The surface this nanobody covers is a mostly helical patch on a plasmid stabilization protein from Xenorhabdus, where hydrophobic side chains lie among charged ones. All structures and changes in binding described here are computed, and none has been measured.

Target sequence: MPDILIKYTETFRHSLREITSFLRAKELEPLPIIHKALDEFEHKVKFSPTCCQISPELAKLGVTSYRECNTHNGYRMIYSIDSYESSDVVIAHVILHQRQDIQALLFDRVITY

Starting nanobody, numbered sequentially rather than by an antibody scheme: QVQLQESGGGLVQAGGSLRLSCAAAGRISSGDTTGWFRQAPGKEREFVGTMFLLIDDTYYADSVKGRFIISRDNAKNTVYLQMNSLKPEDTAVYYCAANVGYGGLTPGDVYWGQGTQVTVSS

Co-folded model of the target and the binder:
Amino acid sequence: MPDILIKYTETFRHSLREITSFLRAKELEPLPIIHKALDEFEHKVKFSPTCCQISPELAKLGVTSYRECNTHNGYRMIYSIDSYESSDVVIAHVILHQRQDIQALLFDRVITY
Amino acid sequence: QVQLQESGGGLVQAGGSLRLSCAAAGRISSGDTTGWFRQAPGKEREFVGTMFLLIDDTYYADSVKGRFIISRDNAKNTVYLQMNSLKPEDTAVYYCAANVGYGGLTPGDVYWGQGTQVTVSS
Repeated sequence: MPDILIKYTETFRHSLREITSFLRAKELEPLPIIHKALDEFEHKVKFSPTCCQISPELAKLGVTSYRECNTHNGYRMIYSIDSYESSDVVIAHVILHQRQDIQALLFDRVITY
Repeated sequence: QVQLQESGGGLVQAGGSLRLSCAAAGRISSGDTTGWFRQAPGKEREFVGTMFLLIDDTYYADSVKGRFIISRDNAKNTVYLQMNSLKPEDTAVYYCAANVGYGGLTPGDVYWGQGTQVTVSS
């Protein structure tokens, strides 16, 4: 049985902190909300790393190496898959609320990365 | 698979402070939570607080909010519980736990330490 390793980039951590700041500004407790989104994401990609669609917005820019998990509670997680020997590594790059502009965020991070 | 070891318990006067440590041996996933629970004699184990290790975000039981602070030292693979303004009702065996769910409850496998006694007198 393959063991799927999931790694989270610093860009992902930064985007997650932005979401927690936003949720607190709305007087919501972030942890239950974020943990629910992350549980769904991890469950899906551990079941099958390729089960989520290729990111439609990035595909429009000619970038097809990223996939997008859309959680039921309204979060979008952008990830890639790095195949190594007998296992896959899922690399989570960004988490966004459903209304955030992914092109602006990733373009800024890719150029300055 | 994580092995947890608590330390730092002891006897302290009411109003005092104490810092507990939870050292982890083995791998802790960045998506995991680490938390603190306590159990007074004759009572059920009670949630104290958790830290979401991915971003160091914390969540506390109402009974300790404002008095207890969870922190960590990633280099030492250690999570701390700073307990301030201690009261006799804080007397309990304190346990650290890994893989703790929302609000201190988890449906899966929780990894427990062996516990450290905290006694708050007068």

At the start, the binder's CDR2 supplies most of the contacts through Phe52, Leu54, Ile55, Asp57 and Tyr59, joined by Tyr102 in CDR3. This design is the first running best.

In round 1, the binder bearing R27Y and Y102F is predicted to stick about as well as the running best, so neither mutation is kept. In CDR1, position 27 only grazes the target's Leu5 either way. Tyr102 lies against the target's Leu31, Pro32, His35 and Lys36, whereas phenylalanine keeps just His35, suggesting that the wider contact adds little.

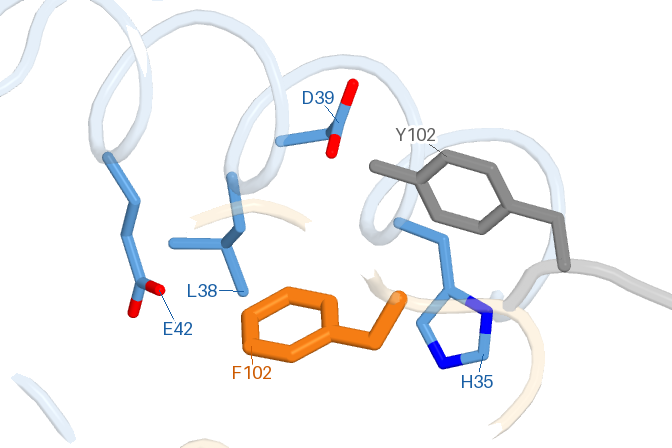
Y102F near target His35, Leu38 and Asp39, with the old binder laid onto the new pose, the old side chain gray, the new one orange and target residues blue. The close-ups each come from a single predicted structure, whose polar contacts are dashed; only those that persist from model to model count as bonds in the text.

In round 2, Y102S renders the binder no more or less sticky in the prediction, and it is set aside. Serine removes the ring that meets the target's Leu31 and His35. The ring may be dispensable, though the variant's placement is too uncertain to say what replaces it.

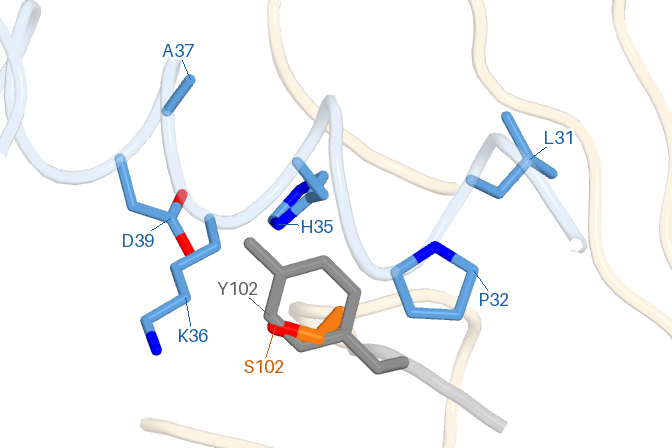
Y102S beside target Leu31, Pro32, His35 and Lys36.

If you make F52E and Y102Q in round 3, predicted binding goes down. The binder's Phe52 rests against the target's Leu31, Ile34 and Leu38, where a carboxylate would be costly to bury. That is the likelier culprit given the earlier tolerance at 102, but the mutations come together and no reliable pose emerges.

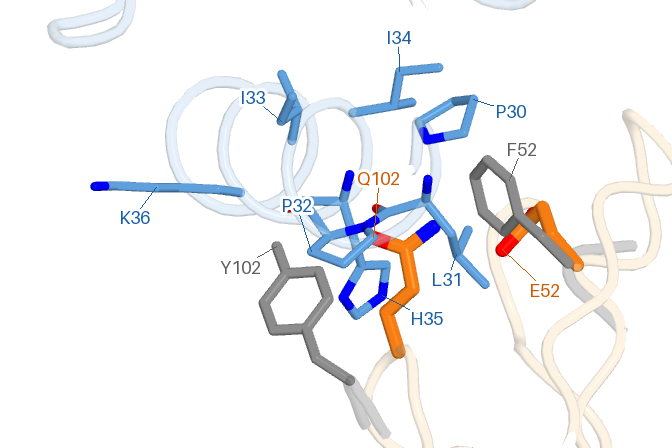
Y102Q and F52E near target Leu31, Pro32, Ile34 and His35, with the variant laid onto the earlier design's pose.

In round 4, the binder bearing G31S and D57E is predicted to stick better and becomes the running best. In CDR1, Gly31 hardly reaches the target, while Ser31 meets its Tyr8 and hydrogen-bonds to its Glu42. Glu57 keeps aspartate's salt bridge to the target's Arg24 and, being a methylene longer, also lies against Thr20 and Leu31. The binder's Thr33 gains a hydrogen bond to target His35 as well. Either mutation, or both, could account for the gain.

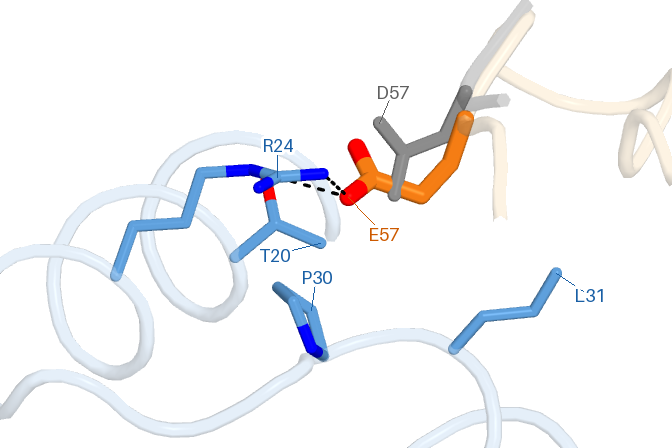
D57E among target Thr20, Arg24, Pro30 and Leu31.

In round 5, I55V makes the binder less sticky in the model. Ile55 fits against the target's Arg13, Leu16 and Arg17, and the shorter valine loses Arg13. Arginine's hydrocarbon stem is a useful packing surface, and isoleucine's extra carbon seems necessary to reach this one.

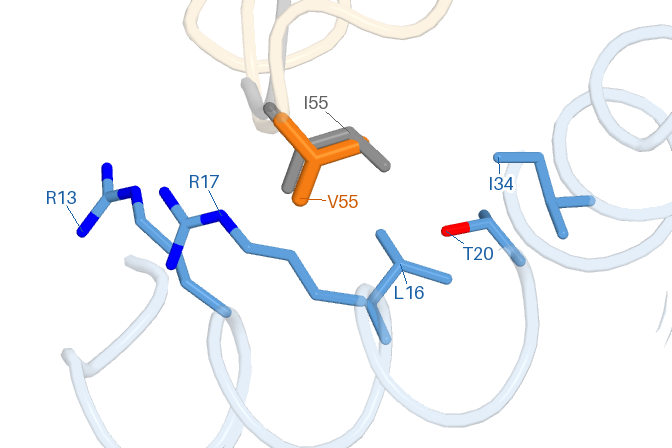
I55V beside target Arg13, Leu16 and Arg17.

Make I55S and L105W in round 6, and expected binding falls sharply, with no trustworthy pose. Serine strips away the hydrophobic bulk that Ile55 presents to the target's Leu16 and neighboring arginines, which fits the valine result. Still, the big tryptophan may contribute, even though Leu105 in CDR3 has no lasting target contact.

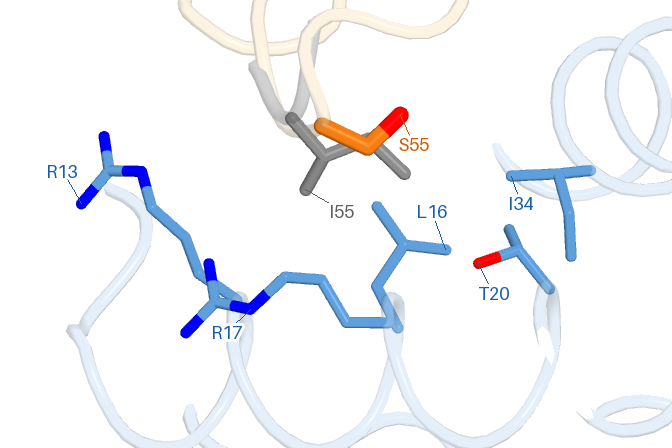
I55S beside target Arg13, Leu16 and Arg17.

In round 7, the binder carrying L54Y and Y59K is predicted to stick far worse. Leu54 nestles among the target's Tyr8, Phe12 and Arg13, with a backbone hydrogen bond to Arg13, and tyrosine may be too large there. Lysine could in principle pair with the target's Glu29, but it gives up the ring that Tyr59 lays against Glu29 and Leu31. The variant cannot be placed reliably, so both explanations are tentative.

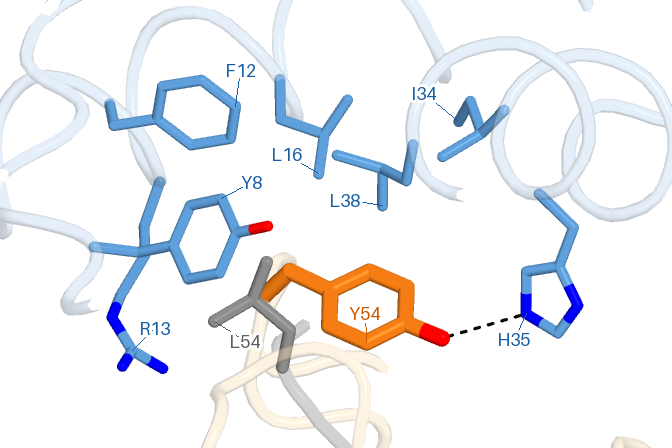
L54Y among target Tyr8, Phe12, Arg13 and Leu16.

In round 8, L105N leaves the binder's computed stickiness about where it is, and leucine stays. Neither side chain makes steady contact with the target, which probably explains why trading a greasy group for a polar one matters so little.

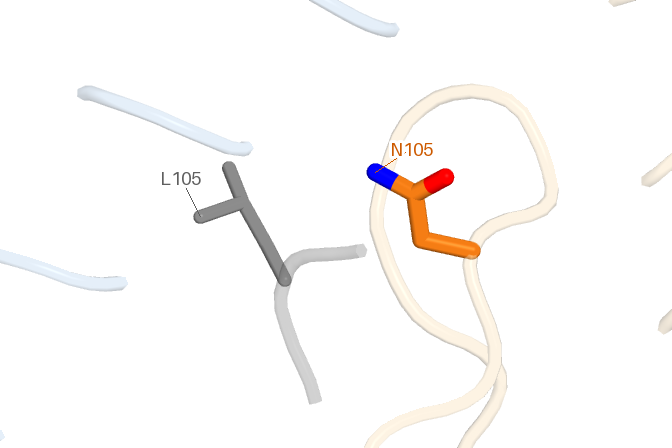
L105N, with the old binder laid onto the new pose and no target residue close enough to draw.

If you make I55P and G101Y in round 9, predicted binding drops steeply and the pose becomes uncertain. Proline constrains the CDR2 backbone and lacks isoleucine's reach toward the target's Arg13, Leu16 and Arg17. Tyrosine adds a large ring in CDR3, where Gly101 just brushes the target's His35. Either could disrupt the fit.

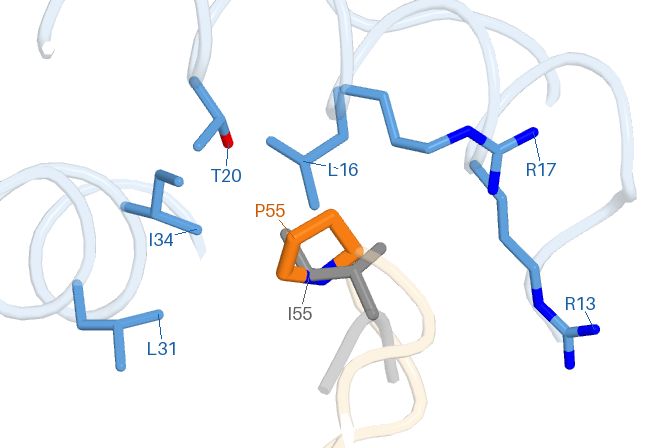
I55P near target Arg13, Leu16 and Arg17.

In round 10, the binder bearing E57S is expected to stick worse than the running best. Glu57's salt bridge to the target's Arg24 disappears along with its packing against Thr20 and Leu31, and serine only skims Arg24 and Leu31. This single mutation shows that glutamate matters in the model, probably through both charge and length.

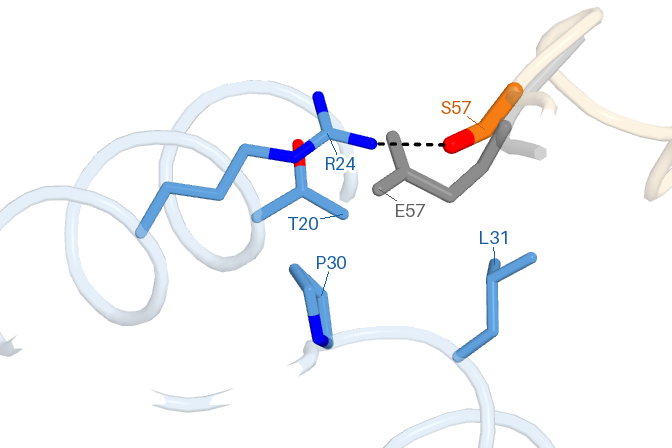
E57S among target Thr20, Arg24 and Leu31.

In round 11, F52G and Y59D render the binder much less sticky in the prediction. Glycine removes the side chain covering the target's Leu31, Ile34, His35 and Leu38, while aspartate puts a negative charge where Tyr59 meets the target's Glu29. An empty cavity and charge repulsion are both plausible, with no dependable pose to support either.

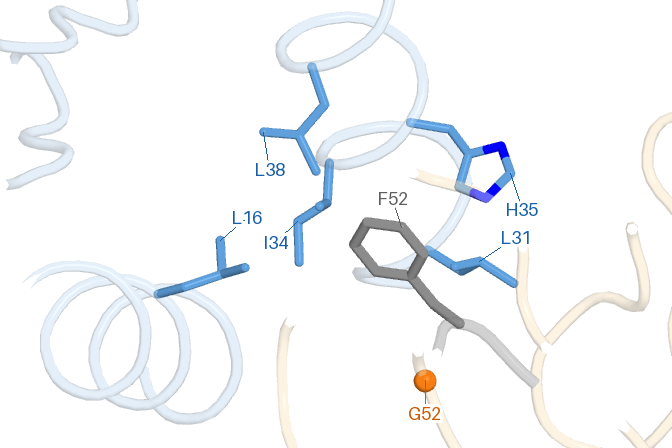
F52G facing target Leu31, Ile34, His35 and Leu38.

Make F52I and G101N in round 12, and modelled binding goes down. Ile52 still touches the target's Leu31, Ile34 and His35 but loses Leu38, and Asn101 forms no steady contact in place of glycine's light touch on His35. Isoleucine's branching close to the backbone may suit the patch poorly, though losing a flexible glycine could also be responsible.

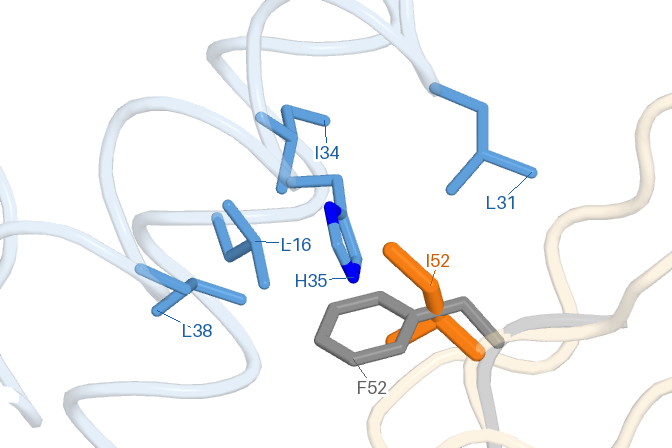
F52I facing target Leu31, Ile34, His35 and Leu38.

In round 13, the binder bearing F52L is predicted to stick better and takes over as the running best. Leu52 keeps the target's Leu31, Ile34 and Leu38, while its contact with His35 goes, as does the hydrogen bond from the binder's Thr33 to that histidine. Those losses do not explain a gain. Perhaps leucine fits this aliphatic patch more comfortably than a flat ring while still reaching Leu38.

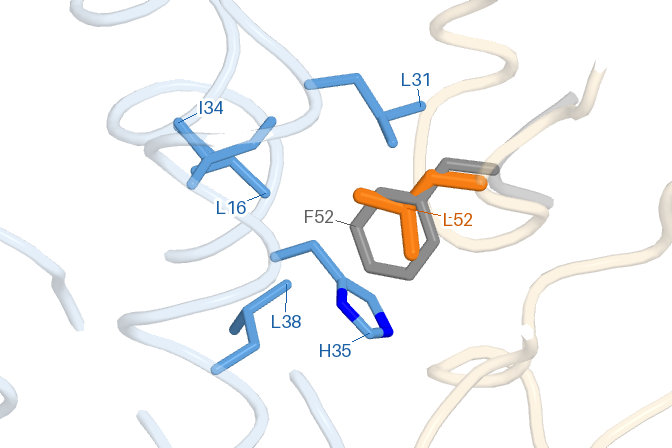
F52L facing target Leu31, Ile34, His35 and Leu38.

In round 14, L52R makes the binder far less sticky in the model, and no convincing pose is found. Arginine brings a long, charged side chain to the spot where leucine meets the target's Leu31, Ile34 and Leu38. With no second mutation involved, this is the clearest sign that the patch rejects a charged partner.

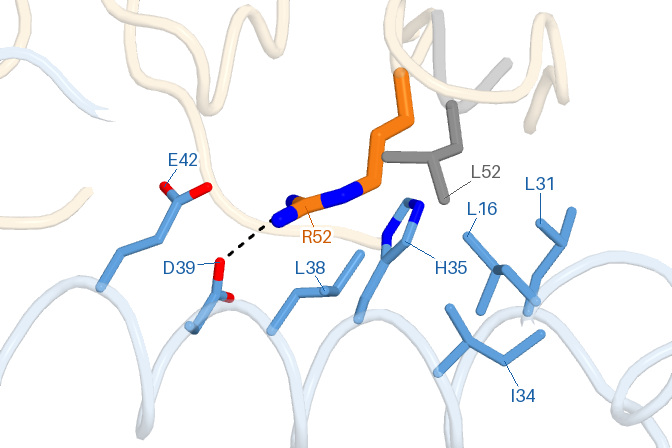
L52R near target Leu31, Ile34, Leu38 and Glu42.

If you make S30D in round 15, predicted binding stays put, so serine remains. In CDR1, Ser30 lightly touches the target's Tyr8 and Arg13, and aspartate forms a salt bridge with Arg13. The new pairing may only just repay the cost of taking water away from both charges.

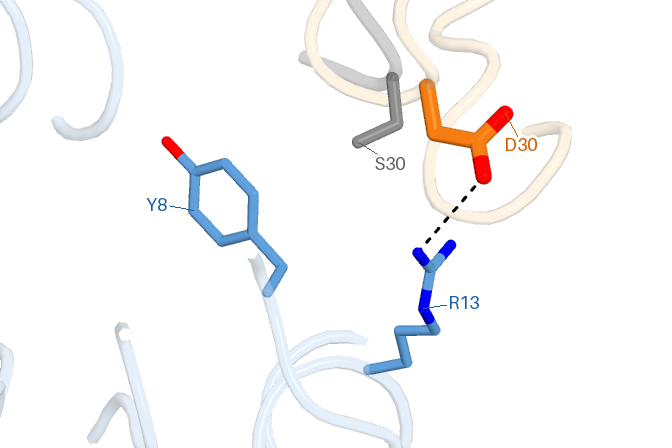
S30D beside target Tyr8 and Arg13.

In round 16, the binder with L54V and Y59W is expected to stick far worse. Leu54 here contacts the target's Tyr8, Phe12, Arg13, Leu16 and Leu38, a pocket that valine may underfill. Tryptophan could crowd the target's Glu29 and Leu31, where Tyr59 sits. The pose is unreliable, and the two effects cannot be separated.

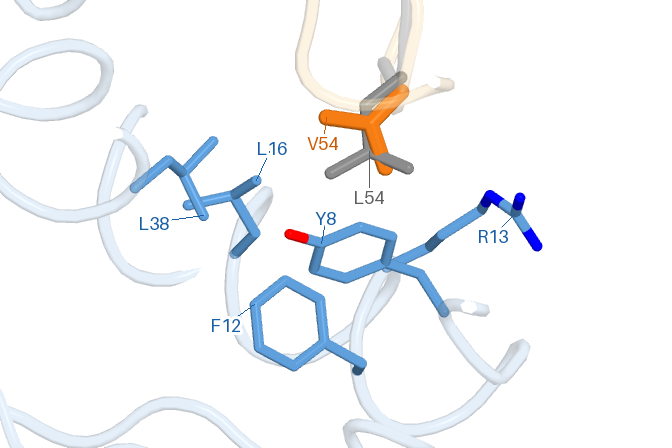
L54V among target Tyr8, Phe12, Arg13, Leu16 and Leu38.

In round 17, Y59M and V100P render the binder stickier in the prediction, and both are kept. Flexible Met59 retains tyrosine's contacts with the target's Glu29 and Leu31 and adds Pro32. The binder's Thr58 gains a backbone hydrogen bond to target Arg24, and its Tyr102 picks up contact with target His35. Neither Val100 nor Pro100 touches the target steadily, but proline might stiffen CDR3 helpfully, so methionine cannot take sole credit.

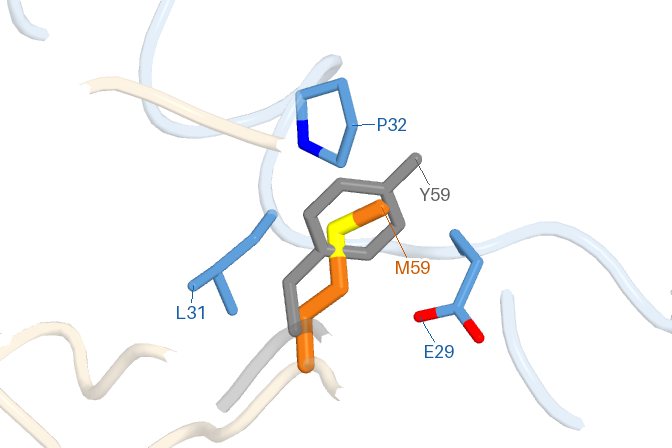
Y59M beside target Glu29, Leu31 and Pro32.

That design is the overall best, combining G31S, F52L, D57E, Y59M and V100P. It is predicted to bind far better than the starting nanobody, and its interface is modelled with confidence.

Final sequence: QVQLQESGGGLVQAGGSLRLSCAAAGRISSSDTTGWFRQAPGKEREFVGTMLLLIDETMYADSVKGRFIISRDNAKNTVYLQMNSLKPEDTAVYYCAANPGYGGLTPGDVYWGQGTQVTVSS

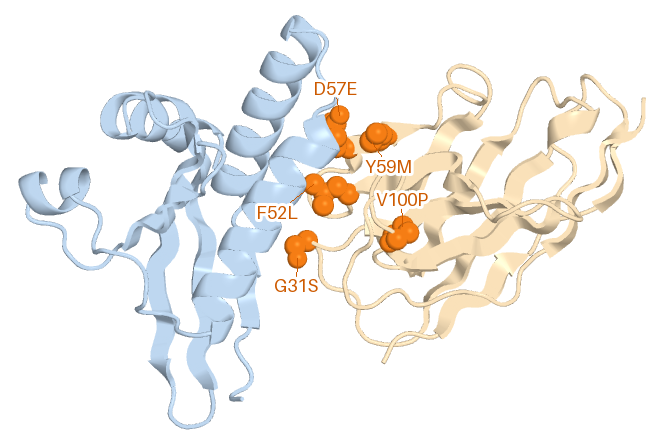
The whole final complex, with the target pale blue, the binder pale orange and side chains that differ from the start as orange spheres.

For this target, the predictions favor a CDR2 built around well-fitting aliphatic side chains. The binder does best with leucine at 52 against the target's Leu31, Ile34 and Leu38, and isoleucine at 55 across its Arg13, Leu16 and Arg17. Leu54 fills the pocket by the target's Tyr8 and Phe12, and Met59 covers its Glu29, Leu31 and Pro32, although 54 and 59 are only ever changed alongside another position.

Around that core, the modelled interface favors a long acidic side chain at binder position 57 for the target's Arg24, and it uses a small hydrogen-bonding one at 31 for the target's Glu42. The framework's Lys65 adds a salt bridge to target Glu29. Binder positions 27, 30, 102 and 105 look more forgiving. The predictions argue against charge at 52, shortening 55 or putting serine at 57, and less firmly against resizing 54, introducing charge at 59 or replacing Gly101.